Researcher: The target is the aKG-HExxH-type peptide beta-hydroxylase from Escherichia coli, with this sequence: MWITIAPFVTTDNVFSPWKGEGRNERGLLHAVYVFSNIKNFWLKVHAQSNHINDFAVKRINEIQKELSTAGHILKSDALTPEGRMLACLCLL

The starting nanobody is: QVQLVETGGGLVQAGGSLRLSCVASGGIFYPEVMGWFRQAPGKERDFVAGILTGSGDAYYQDSVKGRFTISRDNAKNTVYLQMNSLKPEDTAVYYCKALIRSYSSPYYTDNVWGRGTLVTVSS

The two are predicted to dock like this:
């Protein structure tokens, strides 16, 4: 699902729980997408275990907490409708 | 606290139809996104369909496109999943999920799950 990351007007000083992609809304949306997929990877690893996988559980919980703090991206005027849908699905 | 209650599950023969409902209650927030997930025995809980409550735009997993339709009644805080042309592989517990804005912070969103409703599709 390669619907392009939505183009948007960026601002400095956007809060992000992840350091790296700069502090703009494009970078935040990209990080939301990336970390949602990393969470899904660890969910699959955990589901295939016969035992509790402590590392997978720790990573899932950390990422979910981070995603929870990135919800403000949904209020951004910089997102296109496609970008807003992507963000919603990744945060859901 | 927002609560989600699913109804409409049951036993149906292959080729049949069911309509699931999910009512959001708890008063103060409107969900921004609502959706359906399902979990078959021994499998992960998988995304089925989602809807943006403001625009009504809907999104579907490929395996259900053309057979399932998600819709919303804003006045009732309810989403529906119309499931047509059901197959035995659609057998699962179906869960409603909502993404809501936290009361305590404008930047914090929470995910709320329903309790699930069982759908069994027999051959």
């Amino acid at each position: 699902m390669w619907i392009t990351i939505a183009p948007f007007v960026t601002t400095d000083n956007v809060f992000s729980p992840w350091k790296g992609e700069g502090r703009n809304e494009r970078g935040l949306l990209h990080a939301v997408y990336v970390f949602s997929n990393i969470k899904n990877f660890w969910l699959k690893v955990h589901a295939q275990s016969n035992h509790i996988n402590d590392f997978a559980v720790k990573r899932i919980n950390e990422i979910q907490k981070e995603l929870s703090t990135a919800g403000h991206i949904l209020k951004s005027d910089a997102l296109t409708p496609e970008g807003r849908m992507l963000a919603c699905l990744c945060l859901l | 606290q927002v609560q989600l209650v699913e109804t409409g599950g049951g036993l149906v023969q292959a080729g049949g139809s069911l309509r699931l409902s999910c009512v959001a209650s708890g008063g103060i927030f409107y969900p921004e996104v609502m959706g359906w997930f399902r979990q078959a025995p021994g499998k992960e809980r998988d995304f089925v369909a989602g809807i943006l409550t403001g625009s009504g735009d809907a999104y579907y997993q490929d395996s259900v496109k053309g057979r399932f339709t998600i819709s919303r009644d804003n006045a009732k805080n309810t989403v529906y999943l119309q499931m047509n042309s059901l197959k035995p592989e659609d057998t699962a517990v179906y869960y409603c999920k909502a993404l809501i804005r936290s009361y305590s912070s404008p930047y914090y969103t929470d995910n709320v799950w329903g309790r699930g409703t069982l759908v069994t599709v027999s051959s």

Every structure and outcome here is a computed prediction, not a measurement.

Numbering sequentially along each chain, what comes of giving the binder aspartate in place of Glu32 and proline in place of Val33 in CDR1, plus glycine in place of Ala98 in CDR3?

Modeller: Predicted binding is about the same, so the starting design remains the parent sequence, on which edits are made. Neither settles into a reliable position on the target, so contacts offer no explanation.

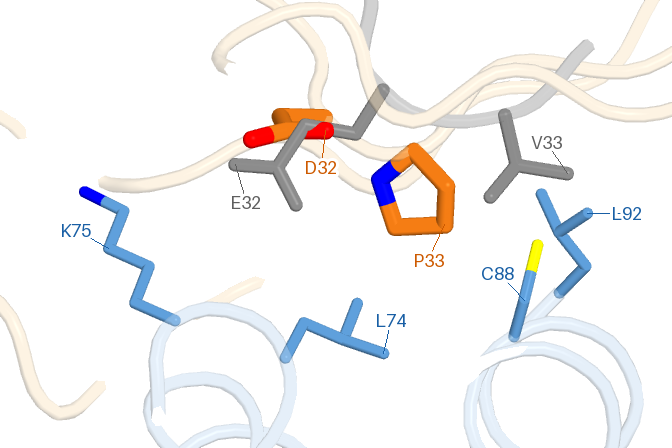
Proline in place of Val33 and aspartate in place of Glu32, with old side chains gray, new ones orange, and target Leu74, Lys75, Cys88 and Leu92 blue. Throughout, dashed lines are the polar contacts of just the one model drawn; the text goes by what most predictions agree on, which may be fewer bonds.

Researcher: What about asparagine in place of Asp57 and threonine in place of Ala58 in CDR2, with tyrosine in place of Thr109 in CDR3?

Modeller: The mutant is roughly level by the score and is not kept. Removing a charge and adding an aromatic ring leaves its placement uncertain.

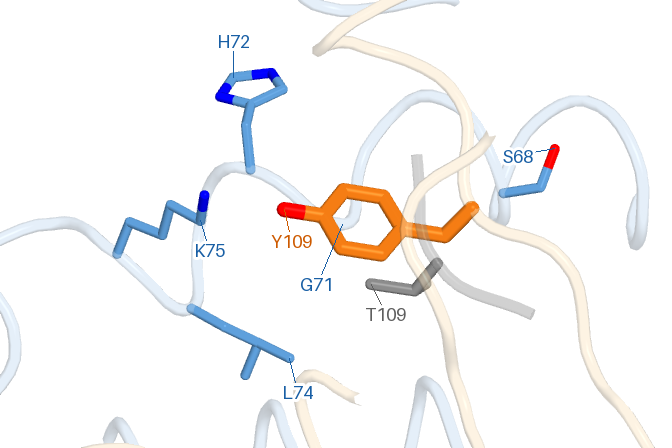
Tyrosine in place of Thr109, with target Ser68, Gly71 and His72.

Researcher: And glycine in place of Leu52 in CDR2, with leucine in place of Ala98?

Modeller: That pair is expected to hurt. One loop loses a hydrophobic side chain while another gains bulk, but no dependable complex shows which matters.

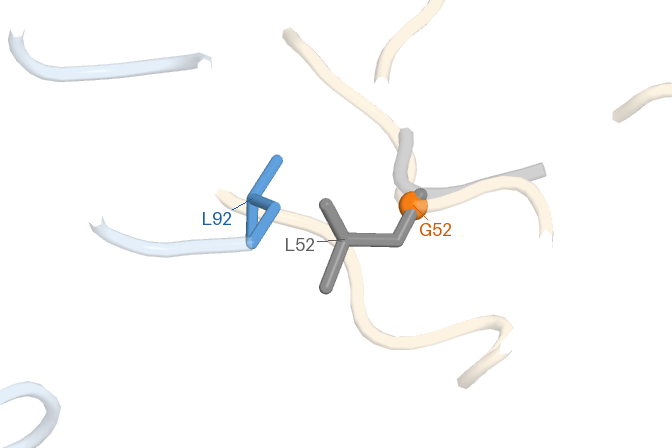
Glycine in place of Leu52, with target Leu92 and the parent overlaid on the mutant's pose.

Researcher: Arginine in place of Glu32, glycine in place of Asp57 and glutamate in place of Ala58?

Modeller: This mutant is predicted to bind more weakly. The edits rearrange charge across CDR1 and CDR2, though the docking is too uncertain to identify any partners.

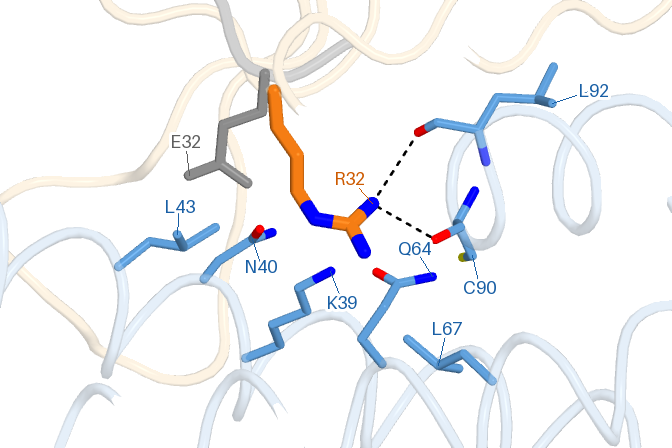
Arginine in place of Glu32, overlaid in the mutant's pose, with target Lys39, Gln64 and Leu92.

Researcher: Within CDR3, how about tyrosine in place of Lys97, valine in place of Leu99 and histidine in place of Tyr107?

Modeller: The combination is inferior by the score. There are no trustworthy contacts to say why.

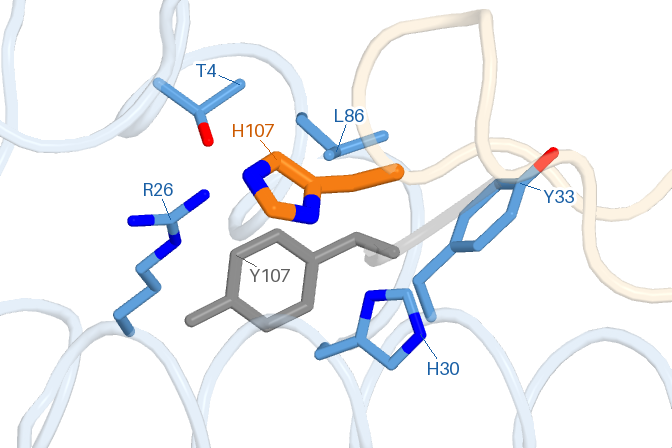
Histidine in place of Tyr107, overlaid in the mutant's pose, with target Arg26, His30 and Tyr33.

Researcher: Methionine in place of Val33, threonine in place of Tyr108 and phenylalanine in place of Asn111?

Modeller: It is expected to be a weaker binder. CDR3 loses an aromatic ring at one position and gains it at another, but how the loop meets the target is unresolved.

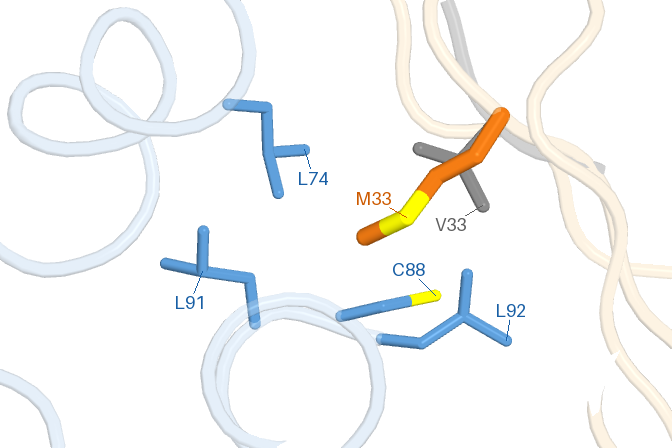
Methionine in place of Val33, overlaid in the mutant's pose, with target Cys88, Leu91 and Leu92.

Researcher: What happens with lysine in place of Leu99, histidine in place of Arg101 and valine in place of Asn111?

Modeller: Together these CDR3 edits are expected to hurt. Without a settled binding mode, the cause stays open.

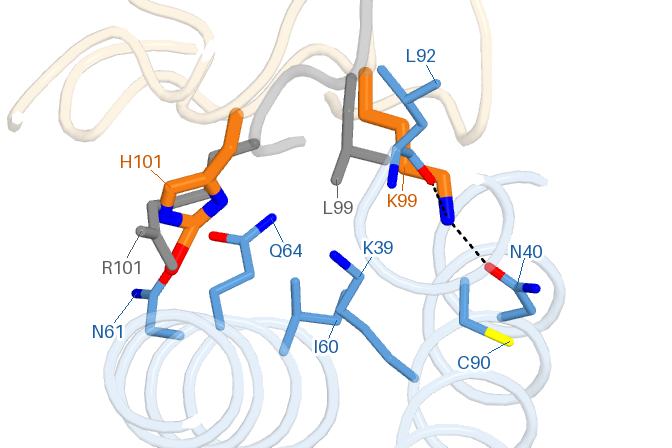
Lysine in place of Leu99 and histidine in place of Arg101, overlaid in the mutant's pose, with target Lys39, Gln64 and Leu92.

Researcher: Threonine in place of Arg101 and phenylalanine in place of Tyr108?

Modeller: Little change is predicted, and the parent sequence stands. CDR3 sheds a positive charge and a hydroxyl without finding a definite site.

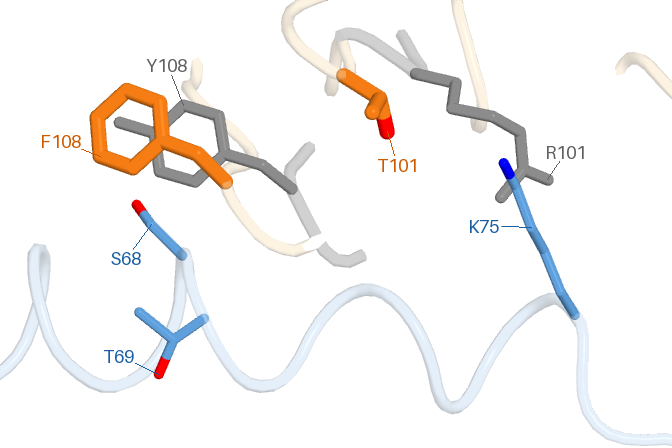
Phenylalanine in place of Tyr108 and threonine in place of Arg101, with target Ser68, Thr69 and Lys75.

Researcher: Glycine in place of Lys97, alanine in place of Tyr107 and phenylalanine in place of Asn111?

Modeller: The mutant is predicted to bind more weakly. Its placement is unreliable too. Every mutant replacing Asn111 fares worse, which suggests the asparagine is useful, although other edits always accompany its loss.

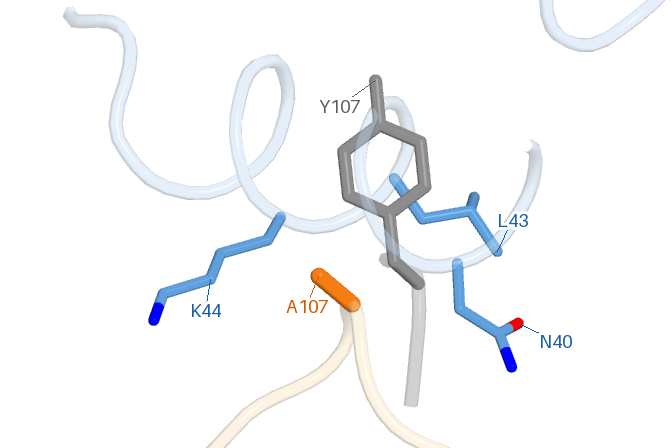
Alanine in place of Tyr107, overlaid in the mutant's pose, with target Asn40, Leu43 and Lys44.

Researcher: How about threonine in place of Glu32, arginine in place of Tyr59 in CDR2, and arginine in place of Leu99?

Modeller: By the score, that is inferior. The loops become more positive, but no credible interface links this to the result. The parent sequence is still the starting one.

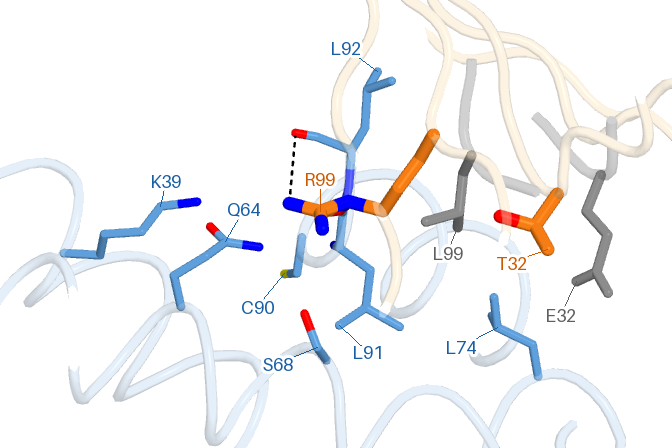
Arginine in place of Leu99 and threonine in place of Glu32, with target Leu74, Leu91 and Leu92.

Researcher: Leucine in place of Tyr107 and valine in place of Thr109?

Modeller: This mutant is expected to be a stronger binder and becomes the parent sequence. It has a defined pose against the target's helices. Binder Val109 rests against target Ser68 and Gly71 and hydrogen-bonds to that serine, including backbone to backbone. Binder Leu107 only grazes target Ser68, Thr69, Gly71 and His72. Valine has a methyl where threonine has a hydroxyl, which may suit close packing here, but neither edit is tested alone.

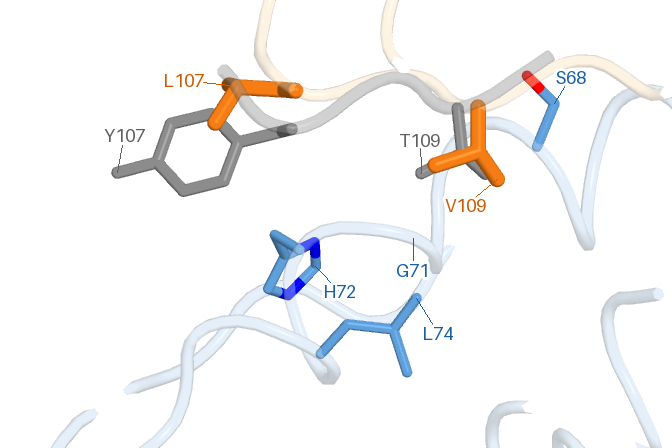
Valine in place of Thr109 and leucine in place of Tyr107, with target Ser68, Gly71 and His72.

Researcher: What about proline in place of Val33 and serine in place of Tyr59?

Modeller: They are expected to hurt and are dropped. In the parent, binder Val33 nestles against target Cys88 and Leu92, and binder Tyr59 lies on target Met85 and Leu89. The mutant no longer docks convincingly. Serine may be too small and polar for that hydrophobic patch, and proline may distort CDR1.

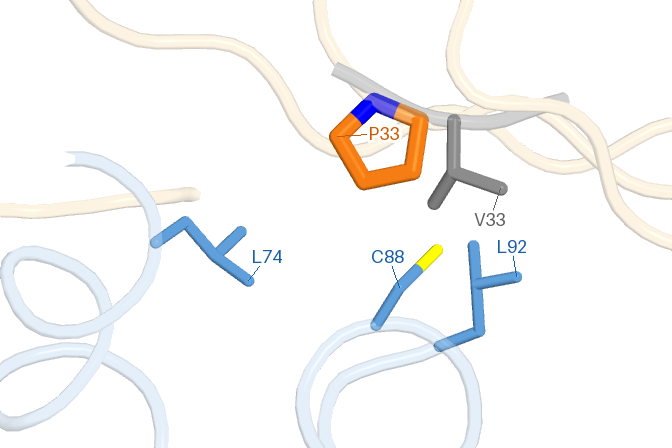
Proline in place of Val33, with target Leu74, Cys88 and Leu92.

Researcher: Glycine in place of Val33, threonine in place of Leu99 and isoleucine in place of Val109?

Modeller: A weaker binder is expected, so the parent sequence stays. The pose again becomes uncertain. In the parent, binder Leu99 covers target Leu91 and Leu92, next to the patch under binder Val33, so smaller or more polar replacements plausibly lose hydrophobic packing. The isoleucine's share cannot be separated out.

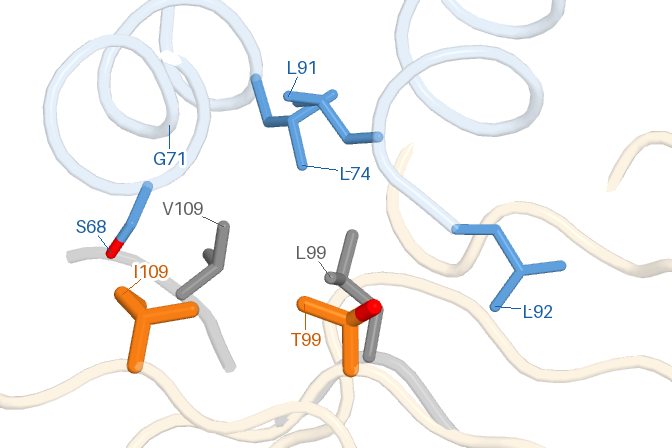
Isoleucine in place of Val109 and threonine in place of Leu99, overlaid in the parent's pose, with target Ser68, Gly71, Leu91 and Leu92.

Researcher: Phenylalanine in place of Tyr59 and tyrosine in place of Val109?

Modeller: Predicted binding is about unchanged, and the pair is not adopted. Binder Phe59 keeps target Met85 but trades target Leu89 for Cys88. Binder Tyr109 retains the packing and the backbone-to-backbone bond with target Ser68, though the other hydrogen bond goes. The pose shifts, separating binder Leu52 from target Met85 and binder Leu99 from target Leu92, and breaking binder Arg101's hydrogen bond to the target's Gly71 backbone.

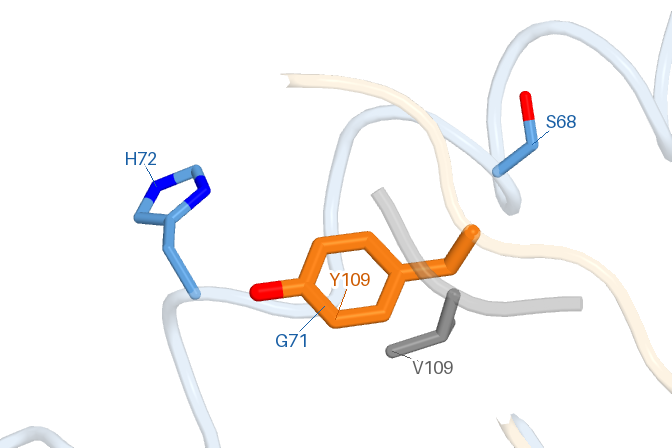
Tyrosine in place of Val109, with target Ser68, Gly71 and His72.

Researcher: And glutamate in place of Leu52, together with phenylalanine in place of Tyr59 and tyrosine in place of Val109?

Modeller: This mutant is predicted to bind far more tightly, and all three edits enter the parent sequence. Binder Leu52 lies against target Arg84, Met85 and Cys88. Glutamate still meets the arginine and cysteine, and adds a salt bridge to that arginine, which leucine cannot make. Only the glutamate distinguishes this mutant from the previous one, so it earns the credit in this background, probably through charge pairing.

Binder Phe59 now spans target Met85, Cys88 and Leu89, while binder Tyr109 sits on target Gly71 and keeps the backbone pairing with target Ser68. The gain comes despite a shift that takes binder Leu99 off target Leu92 and binder Arg101 away from target Gly71 and Lys75.

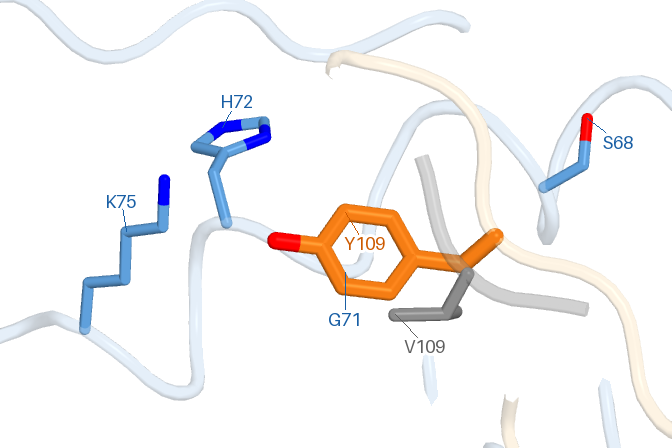
Tyrosine in place of Val109, with target Ser68, Gly71, His72 and Lys75.

Researcher: Tyrosine in place of Leu107, arginine in place of Tyr108 and histidine in place of Asp110?

Modeller: The mutant is superior by the score and becomes the parent sequence. Contacts hardly explain it. Binder Arg108 leans on target Thr69 just as the tyrosine does, and binder positions 107 and 110 merely brush target Ser68 before and after.

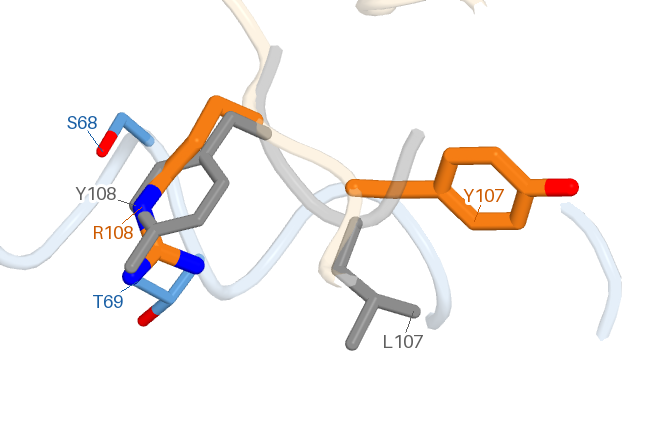
Arginine in place of Tyr108 and tyrosine in place of Leu107, with target Ser68 and Thr69.

Researcher: What of leucine in place of Glu52, isoleucine in place of Thr53 and serine in place of Asp57?

Modeller: That is expected to be a much weaker binder and is set aside. Leucine still touches target Arg84 and Cys88, but the salt bridge disappears. Binder positions 53 and 57 have no lasting contact in either version, so the lost charge pair is the likeliest cause, though indirect effects on CDR2 are possible.

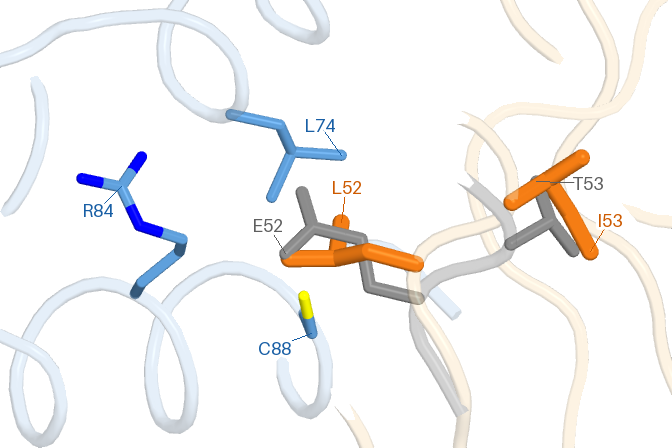
Leucine in place of Glu52 and isoleucine in place of Thr53, with target Leu74, Arg84 and Cys88.

Researcher: Threonine in place of Ala58 and aspartate in place of His110?

Modeller: These edits are expected to hurt, and neither is kept. Binder position 58 makes no consistent contact, and either residue at 110 only skims target Ser68, so the interface gives no clear reason. Histidine may be preferable to aspartate there, but that edit is never isolated.

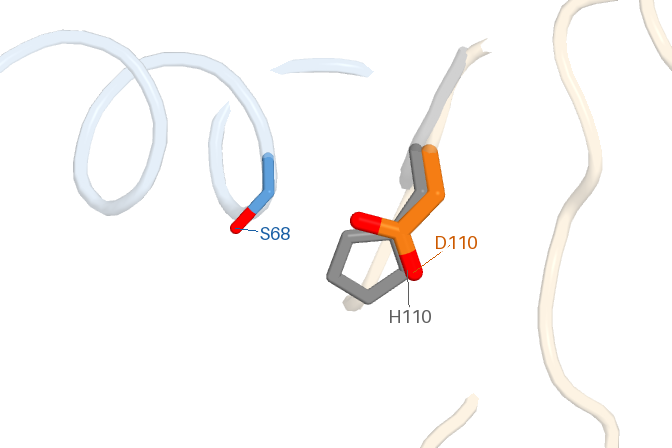
Aspartate in place of His110, with target Ser68.

Researcher: Which design is best overall?

Modeller: The current parent sequence: QVQLVETGGGLVQAGGSLRLSCVASGGIFYPEVMGWFRQAPGKERDFVAGIETGSGDAFYQDSVKGRFTISRDNAKNTVYLQMNSLKPEDTAVYYCKALIRSYSSPYRYHNVWGRGTLVTVSS

It carries glutamate in place of Leu52, phenylalanine in place of Tyr59, arginine in place of Tyr108, tyrosine in place of Thr109 and histidine in place of Asp110. It is predicted to bind far more tightly than the start, with moderate confidence in the modelled interface.

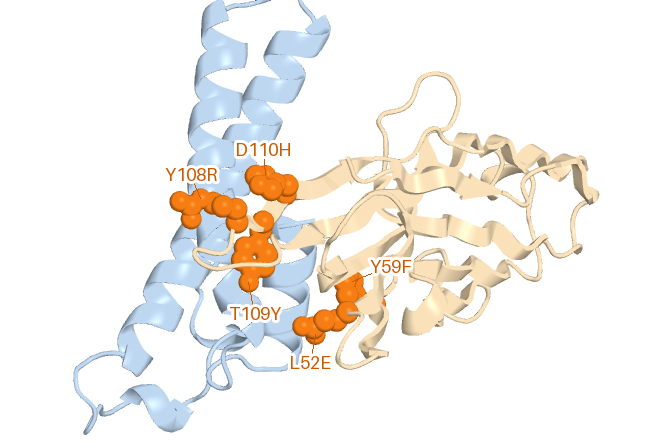
The whole final complex, with the target pale blue, the binder pale orange and side chains that differ from the start as orange spheres.

Researcher: What does this target want from a binder?

Modeller: The predictions most clearly favor glutamate at binder position 52, facing target Arg84. Beside it, they favor hydrophobic cover for target Met85, Cys88, Leu89, Leu91 and Leu92, supplied by binder Val33, Phe59 and Leu99 and framework Phe37 and Phe47. At binder position 109, valine or tyrosine can lie over target Gly71 while the backbone pairs with target Ser68.

Polar contacts complete the model, though none is tested alone. Binder Glu32 and Glu44 form salt bridges with target Lys75 and Lys44 respectively, and binder Lys97 and Asn111 hydrogen-bond to the backbones of target Leu92 and Leu91. Binder Arg101 sits near the like-charged target Lys75, a possible liability. Binder Tyr107, Arg108 and His110 are favored as a group.

The predictions argue against giving up the acid at binder position 52 and, more tentatively, against replacing Asn111 or putting small, polar or backbone-distorting residues at 33, 59 and 99.